The target is a glutathione S-transferase N-terminal domain-containing protein from Thermoleophilia.

Target sequence: MSHPRLFHRWKCPWCAAARQAAGNVEAPVAFVEVPRNRVDRDELEAVSGQRRVPVLVDGDTVVVGSQRIVRHFYATYGDDSFTRSIAELDLEIAALETIERPILDG

Starting minibinder: DELDLGGDEEPSPRQGRRLARARRAFLRRFERTSTLNPRLRRDFRRFLRMMIFAAELYARGEIPEGDFDNFQ

In silico complex, binder last:
């Protein structure tokens, strides 16, 4: 029974968000710190197809991006109160992505 | 070296300013209307505040260098 692995960097704020969610639901996460330079992150690219952090590998599931990782932790390890709220959280995440996409594209 | 909601690249300072404004407006709406249970709402609020902070760093042309352990 392997623990989920969070590929991260300590000084990355998006990784901090993922680590906070793991702590909030008491997920038994192993932290895998990646090299500072993206070109040196061969293991991360092998498991996820890209070199940015955070990335969570949980069994056969690979989750890229802090928001999706946060959602994953609450959906997978949260108690009954989180289960009933996951659909609402998904809507909030989708709404935020919709607002931000044009900004990042333009 | 981070992921954000909409891209694979770090935001420019202009994009950082726009993200910060959009995320602050989103947080204000979220506080008024959210029906999430209180624990999840508190956690998502913390997440949004951290995203705003990061956008403000990009707006100033700064790379996030600080220790973010306070969000744990």
């Amino acid at each position: 029974m392997s623990h989920p692995r969070l590929f991260h960097r300590w000084k990355c704020p998006w990784c901090a968000a993922a680590r906070q969610a793991a702590g909030n639901v008491e997920a038994p996460v192993a932290f895998v710190e990646v090299p500072r330079n993206r070109v040196d992150r061969d293991e991360l690219e092998a498991v996820s197809g890209q070199r940015r952090v955070p990335v969570l590998v949980d069994g056969d599931t690979v989750v890229v991006g802090s928001q999706r990782i946060v959602r994953h932790f609450y959906a997978t390890y949260g108690d009954d109160s989180f289960t009933r709220s996951i659909a609402e959280l998904d809507l909030e995440i989708a709404a935020l992505e919709t607002i931000e996409r044009p900004i990042l594209d333009g | 070296d981070e992921l954000d909601l909409g891209g694979d690249e770090e935001p420019s300072p202009r994009q950082g300013r726009r993200l910060a404004r959009a995320r602050r407006a989103f947080l204000r709406r979220f506080e008024r209307t959210s029906t999430l249970n209180p624990r999840l709402r508190r956690d998502f609020r913390r997440f949004l505040r951290m995203m705003i902070f990061a956008a403000e760093l990009y707006a100033r042309g700064e790379i996030p260098e600080g220790d973010f352990d306070n969000f744990q």

Every structure and outcome here is a computed prediction, untested by experiment.

The first trial is E9Q+R29Q+L40Y. The binder's loop residue E9 grazes target R38, R29 in helix 1 forms a salt bridge with target E92, and L40 in helix 2 rests against target Y74, F82, S85 and L89. Think of this set as a large downgrade to predicted binding. No reliable pose emerges. Losing the bridge or crowding the leucine's site could be responsible, but the effects cannot be separated.

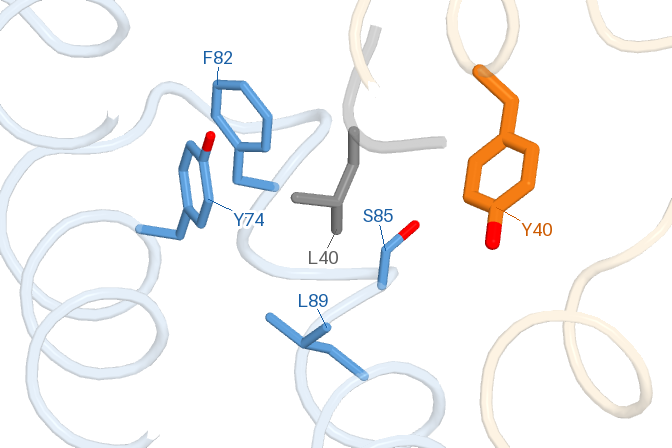
L40Y overlaid on the earlier pose near target Y74, F82, S85 and L89, with the old side chain gray, the new one orange and target residues blue. Throughout, dashed lines are the polar contacts of just the one model drawn; a bond that most other predictions lack is treated as absent in the text.

G6Q changes a binder loop glycine with no lasting target contact. The variant is predicted to bind about as well as the current lead, still the starting design. Glutamine only brushes target R52 and V53, probably too lightly to matter.

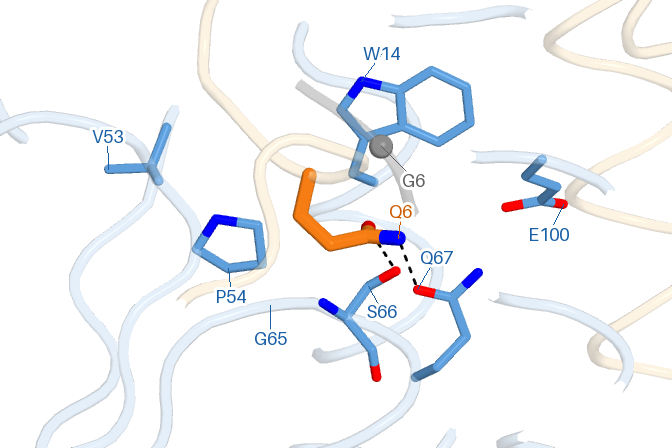
G6Q near target W14, V53 and P54, with the old binder overlaid on the new pose.

R46A shortens a helix 2 side chain that leans on target Q20. When it is applied, predicted binding stays about level. The Q20 contact disappears, suggesting that it contributes little.

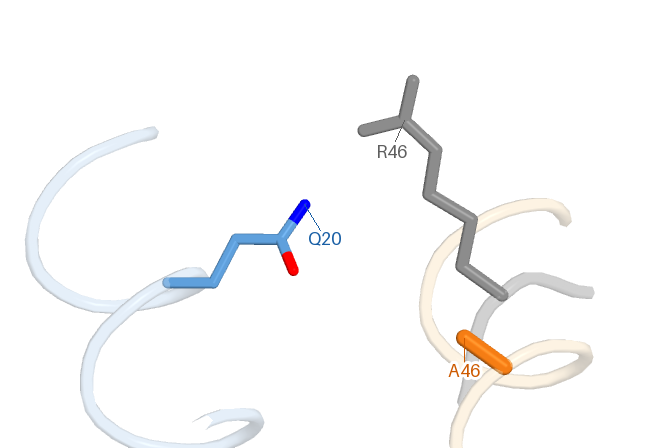
R46A beside target Q20.

N37Q lengthens a binder loop residue that hydrogen bonds to target S85 and the backbone of S81. Should it be made, recognition is expected to continue essentially unaltered. Glutamine keeps a backbone hydrogen bond to S85 and trades the others for contact with target F82, apparently an even exchange.

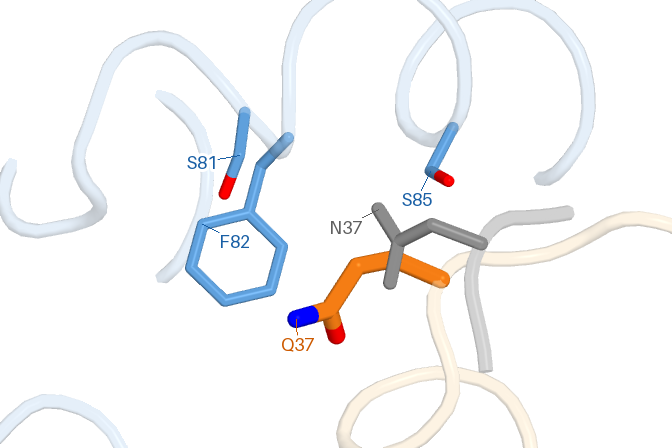
N37Q beside target S81, F82 and S85.

G7D replaces a loop glycine that skims target R52. What it does to predicted binding is essentially nothing. Aspartate forms a salt bridge with R52, but the pose moves and contacts with target S81 and F82 are lost, perhaps cancelling the gain. The starting design remains the current lead.

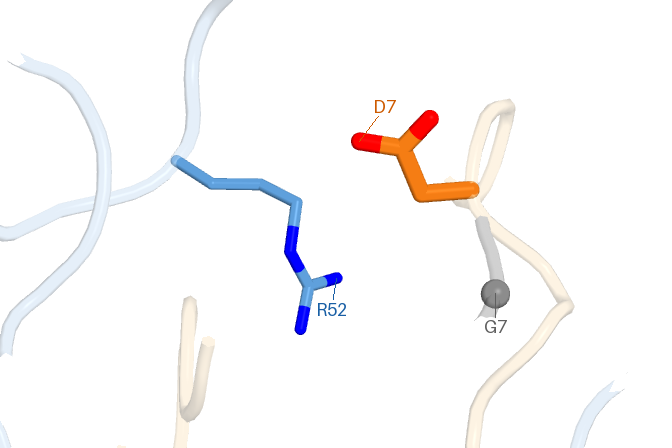
G7D near target R52, with the old binder overlaid on the new pose.

D4N removes the charge from a loop residue in faint contact with target W14. Looking at this substitution, the predicted binding verdict is favorable, and it is carried forward. N4 makes no stable contact, but the binder repositions and its E9 forms a salt bridge with target R52. The benefit may therefore be indirect.

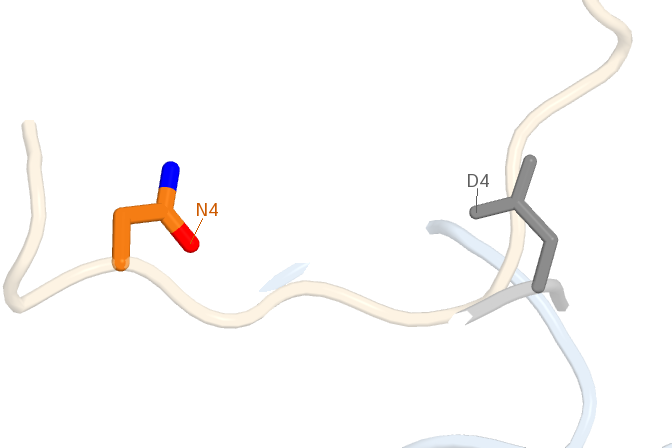
D4N with the old binder overlaid on the new pose, and no target residue close enough to draw.

R39F+A54V+Y58F alters helix 2, where R39 pairs with target D79 and touches F82, A54 sits against target P13 and W14, and Y58 also meets W14. Think of the combination as a major downgrade to modelled binding. It yields no dependable pose. The lost charge pair or extra bulk at position 54 might contribute, though neither is tested alone.

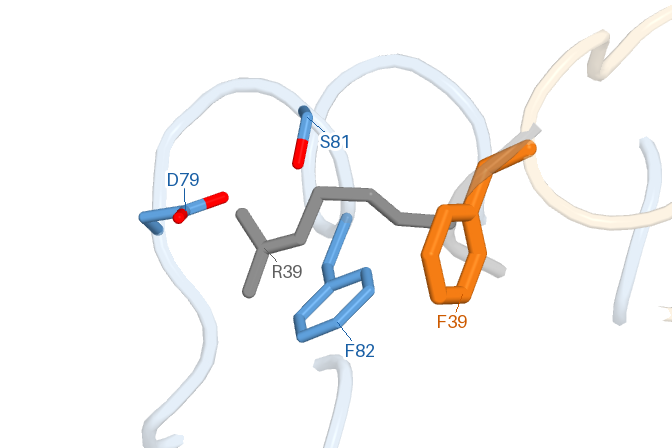
R39F overlaid on the earlier pose near target D79, S81 and F82.

F30R replaces a helix 1 ring lying against target E92. The variant is predicted to bind less tightly than the current lead. R30 forms a salt bridge with E92, while the binder's R29 loses its own. The arginines seem to compete for one partner, so the ring is sacrificed with no net gain in pairing.

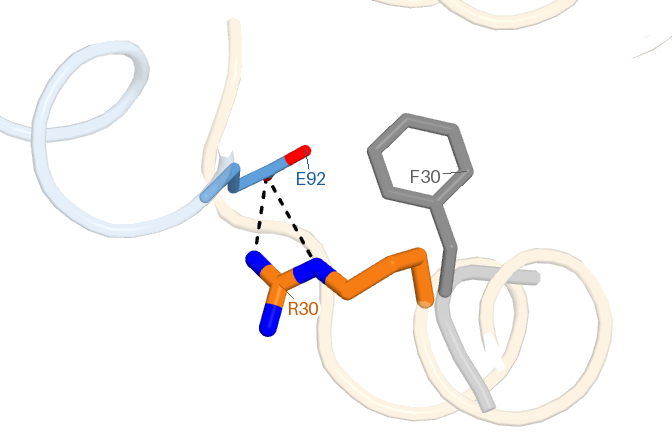
F30R beside target E92.

Next comes L19M+A54P+D69N. L19 in helix 1 contacts target E100, I103 and L104, A54 meets target P13 and W14, and loop residue D69 pairs with target R19. When these are applied, binding is expected to weaken. M19 keeps the same partners, but P54 only grazes P13 and N69 loses the salt bridge. Proline tends to distort helices, making it a plausible but unproven cause.

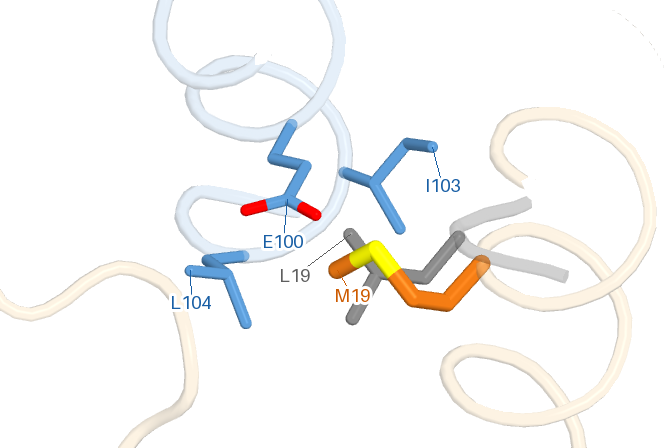
L19M beside target E100, I103 and L104.

R29Y changes the binder arginine paired with target E92. Should it be made, predicted recognition deteriorates. Tyrosine scarcely reaches E92, and new hydrogen bonds from the binder's S34 and T35 to target E88 do not compensate. Positive charge appears valuable at position 29.

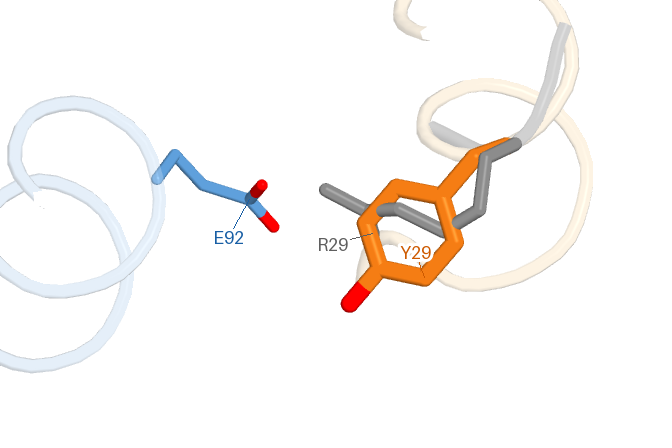
R29Y beside target E92.

F30R+R39T+F44K changes the ring against target E92, the arginine at target D79 and F82, and a helix 2 ring nestled among target L89, E92 and I93. What this does to predicted binding is reduce it sharply. The binder finds no convincing pose. F30R is already unfavorable alone, and lysine at a largely hydrophobic site may add to the cost.

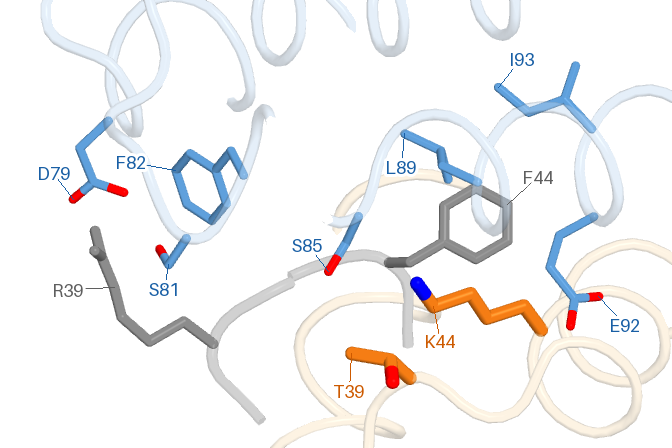
F44K and R39T overlaid on the earlier pose near target D79, F82, L89, E92 and I93.

F26L+L40F+F44D changes three hydrophobic binder residues. F26 in helix 1 covers target E92, A95, L96 and I99, L40 meets target Y74, F82, S85 and L89, and F44 meets L89, E92 and I93. Here the predicted verdict is strongly unfavorable, with no trustworthy pose. Aspartate would put negative charge near E92, and resizing the other two could spoil their fit, but blame cannot be assigned individually.

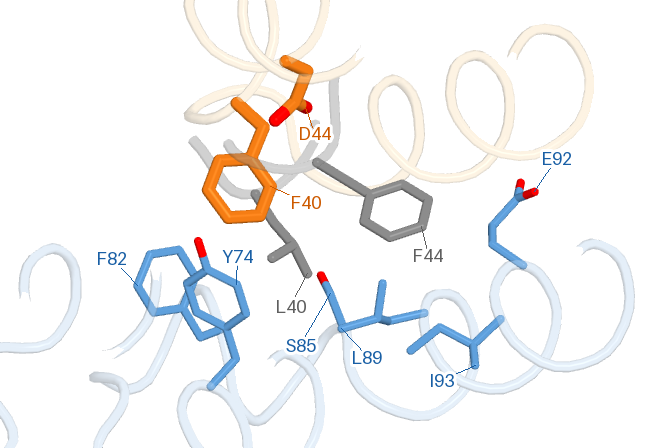
L40F and F44D overlaid on the earlier pose near target Y74, F82, L89, E92 and I93.

In L5K+Q15M+F30H, loop residue L5 has no regular partner, Q15 in helix 1 hydrogen bonds to the backbone of target I103 and L104, and F30 lies against target E92. Think of this set as a downgrade to predicted binding. K5 brushes target R38, M15 rests on L104, and H30 hydrogen bonds to E92. Methionine cannot reproduce glutamine's hydrogen bonds, and the displaced binder loses its bridge from E9 to target R52. Either loss could matter.

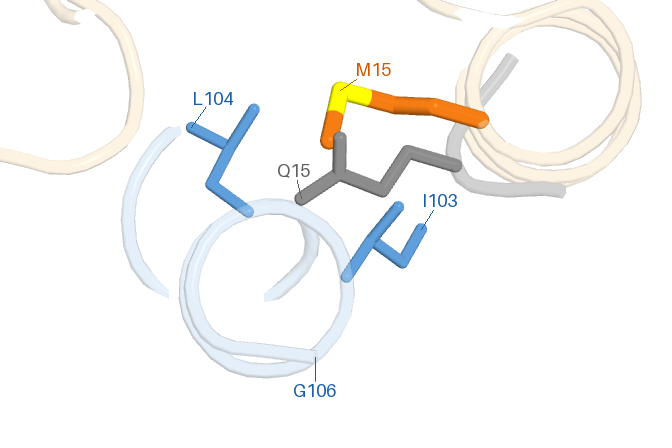
Q15M beside target I103, L104 and G106.

E9Q+L36N+D43L follows. E9 pairs with target R52 and hydrogen bonds through its backbone to target W14, loop residue L36 contacts target E88 and L89, and D43 in helix 2 touches target Y74. The variant is expected to bind far less tightly than the current lead. No credible pose remains, possibly because a salt bridge and a hydrophobic contact are removed together.

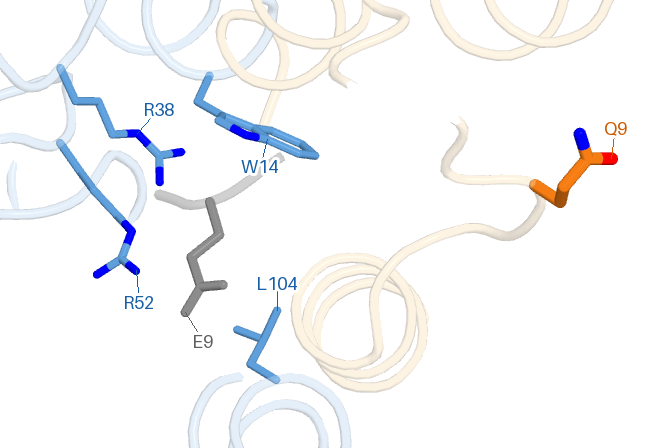
E9Q overlaid on the earlier pose near target W14, R38, R52 and L104.

L5F+N37E+D69E changes three binder loop positions. L5 has no regular partner, N37 hydrogen bonds to target S81 and S85, and D69 pairs with target R19. When these are applied, predicted binding strengthens, and all three join D4N in the current lead. In a shifted pose, F5 reaches target R68, I93, L96 and E97. E37 touches target F82 and keeps a backbone hydrogen bond to S85, while E69 grazes target K11. The binder's D1 gains a salt bridge with target R41 as E9 loses its bridge to R52. The new aromatic packing may help, but no variant isolates it.

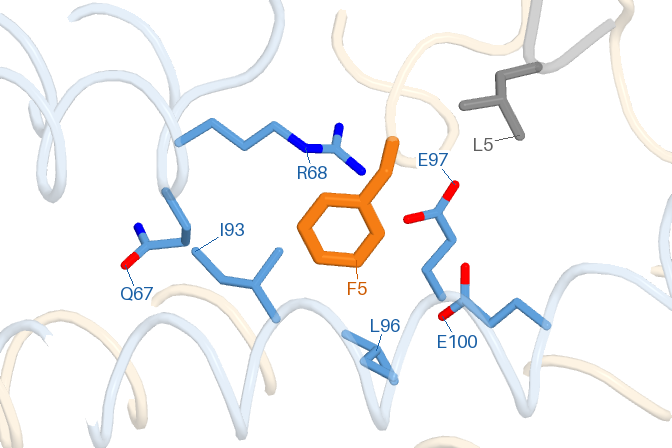
L5F near target R68, I93, L96 and E97, with the old binder overlaid on the new pose.

In G7S+F47N+M51D, G7 skims target R52, while in helix 2, F47 contacts target W14 and Q67, and M51 lies against W14. Should these be made, recognition is predicted to improve, and all three are kept. S7 brushes target R38, N47 hydrogen bonds to target S66 while still touching Q67, and D51 hydrogen bonds to W14. These polar bonds may outweigh the lost hydrophobic packing and the like charge of target E100 near D51, although the credit cannot be divided.

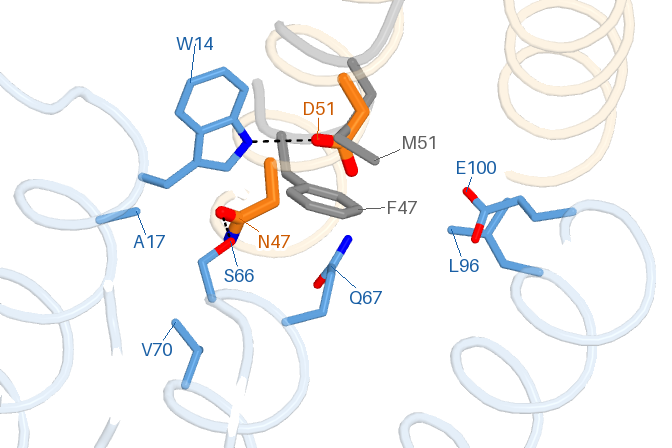
F47N and M51D near target W14, S66, Q67 and E100.

The best design overall carries D4N+L5F+G7S+N37E+F47N+M51D+D69E. It has a confidently modelled interface and is predicted to bind far better than the start.

Final sequence: DELNFGSDEEPSPRQGRRLARARRAFLRRFERTSTLEPRLRRDFRRNLRMDIFAAELYARGEIPEGDFENFQ

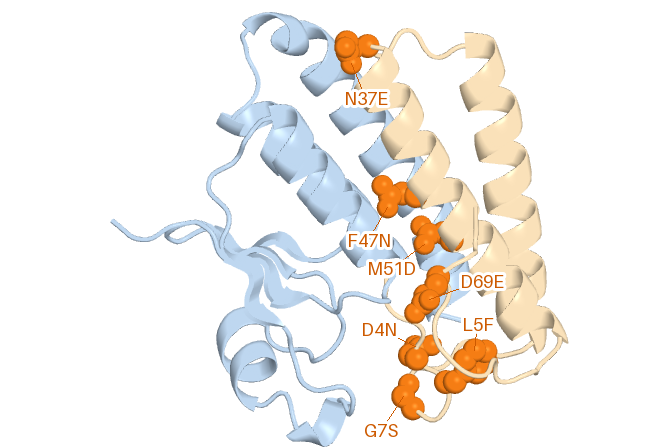
The final complex, with the target pale blue, the binder pale orange and side chains that differ from the start as orange spheres.

The predictions favor a binder with hydrophobic L19, F26, L36, L40 and F44 along the target helix running from F82 to L104, although these positions are only varied in combinations. Evidence is more direct at target E92, which prefers the binder's arginine at 29 to tyrosine, and phenylalanine at 30 to arginine. At that helix's end, the binder's Q15 supplies hydrogen bonds to the target backbone.

Around target P13, W14 and S66, the favored design combines packing from M50, a small A54 and F68 with hydrogen bonds from N47 and D51. Its N-terminal loop prefers neutral asparagine to aspartate at 4, and E2 pairs with target R38 and R41. That loop's contacts vary between models, and F5's packing does not persist in the final one. Binder positions 6, 7, 37 and 46 tolerate the single substitutions tried.

The predictions argue against a second arginine competing for target E92 and, more tentatively, against charge at binder position 44, aromatic rings at 40, or valine or proline at 54.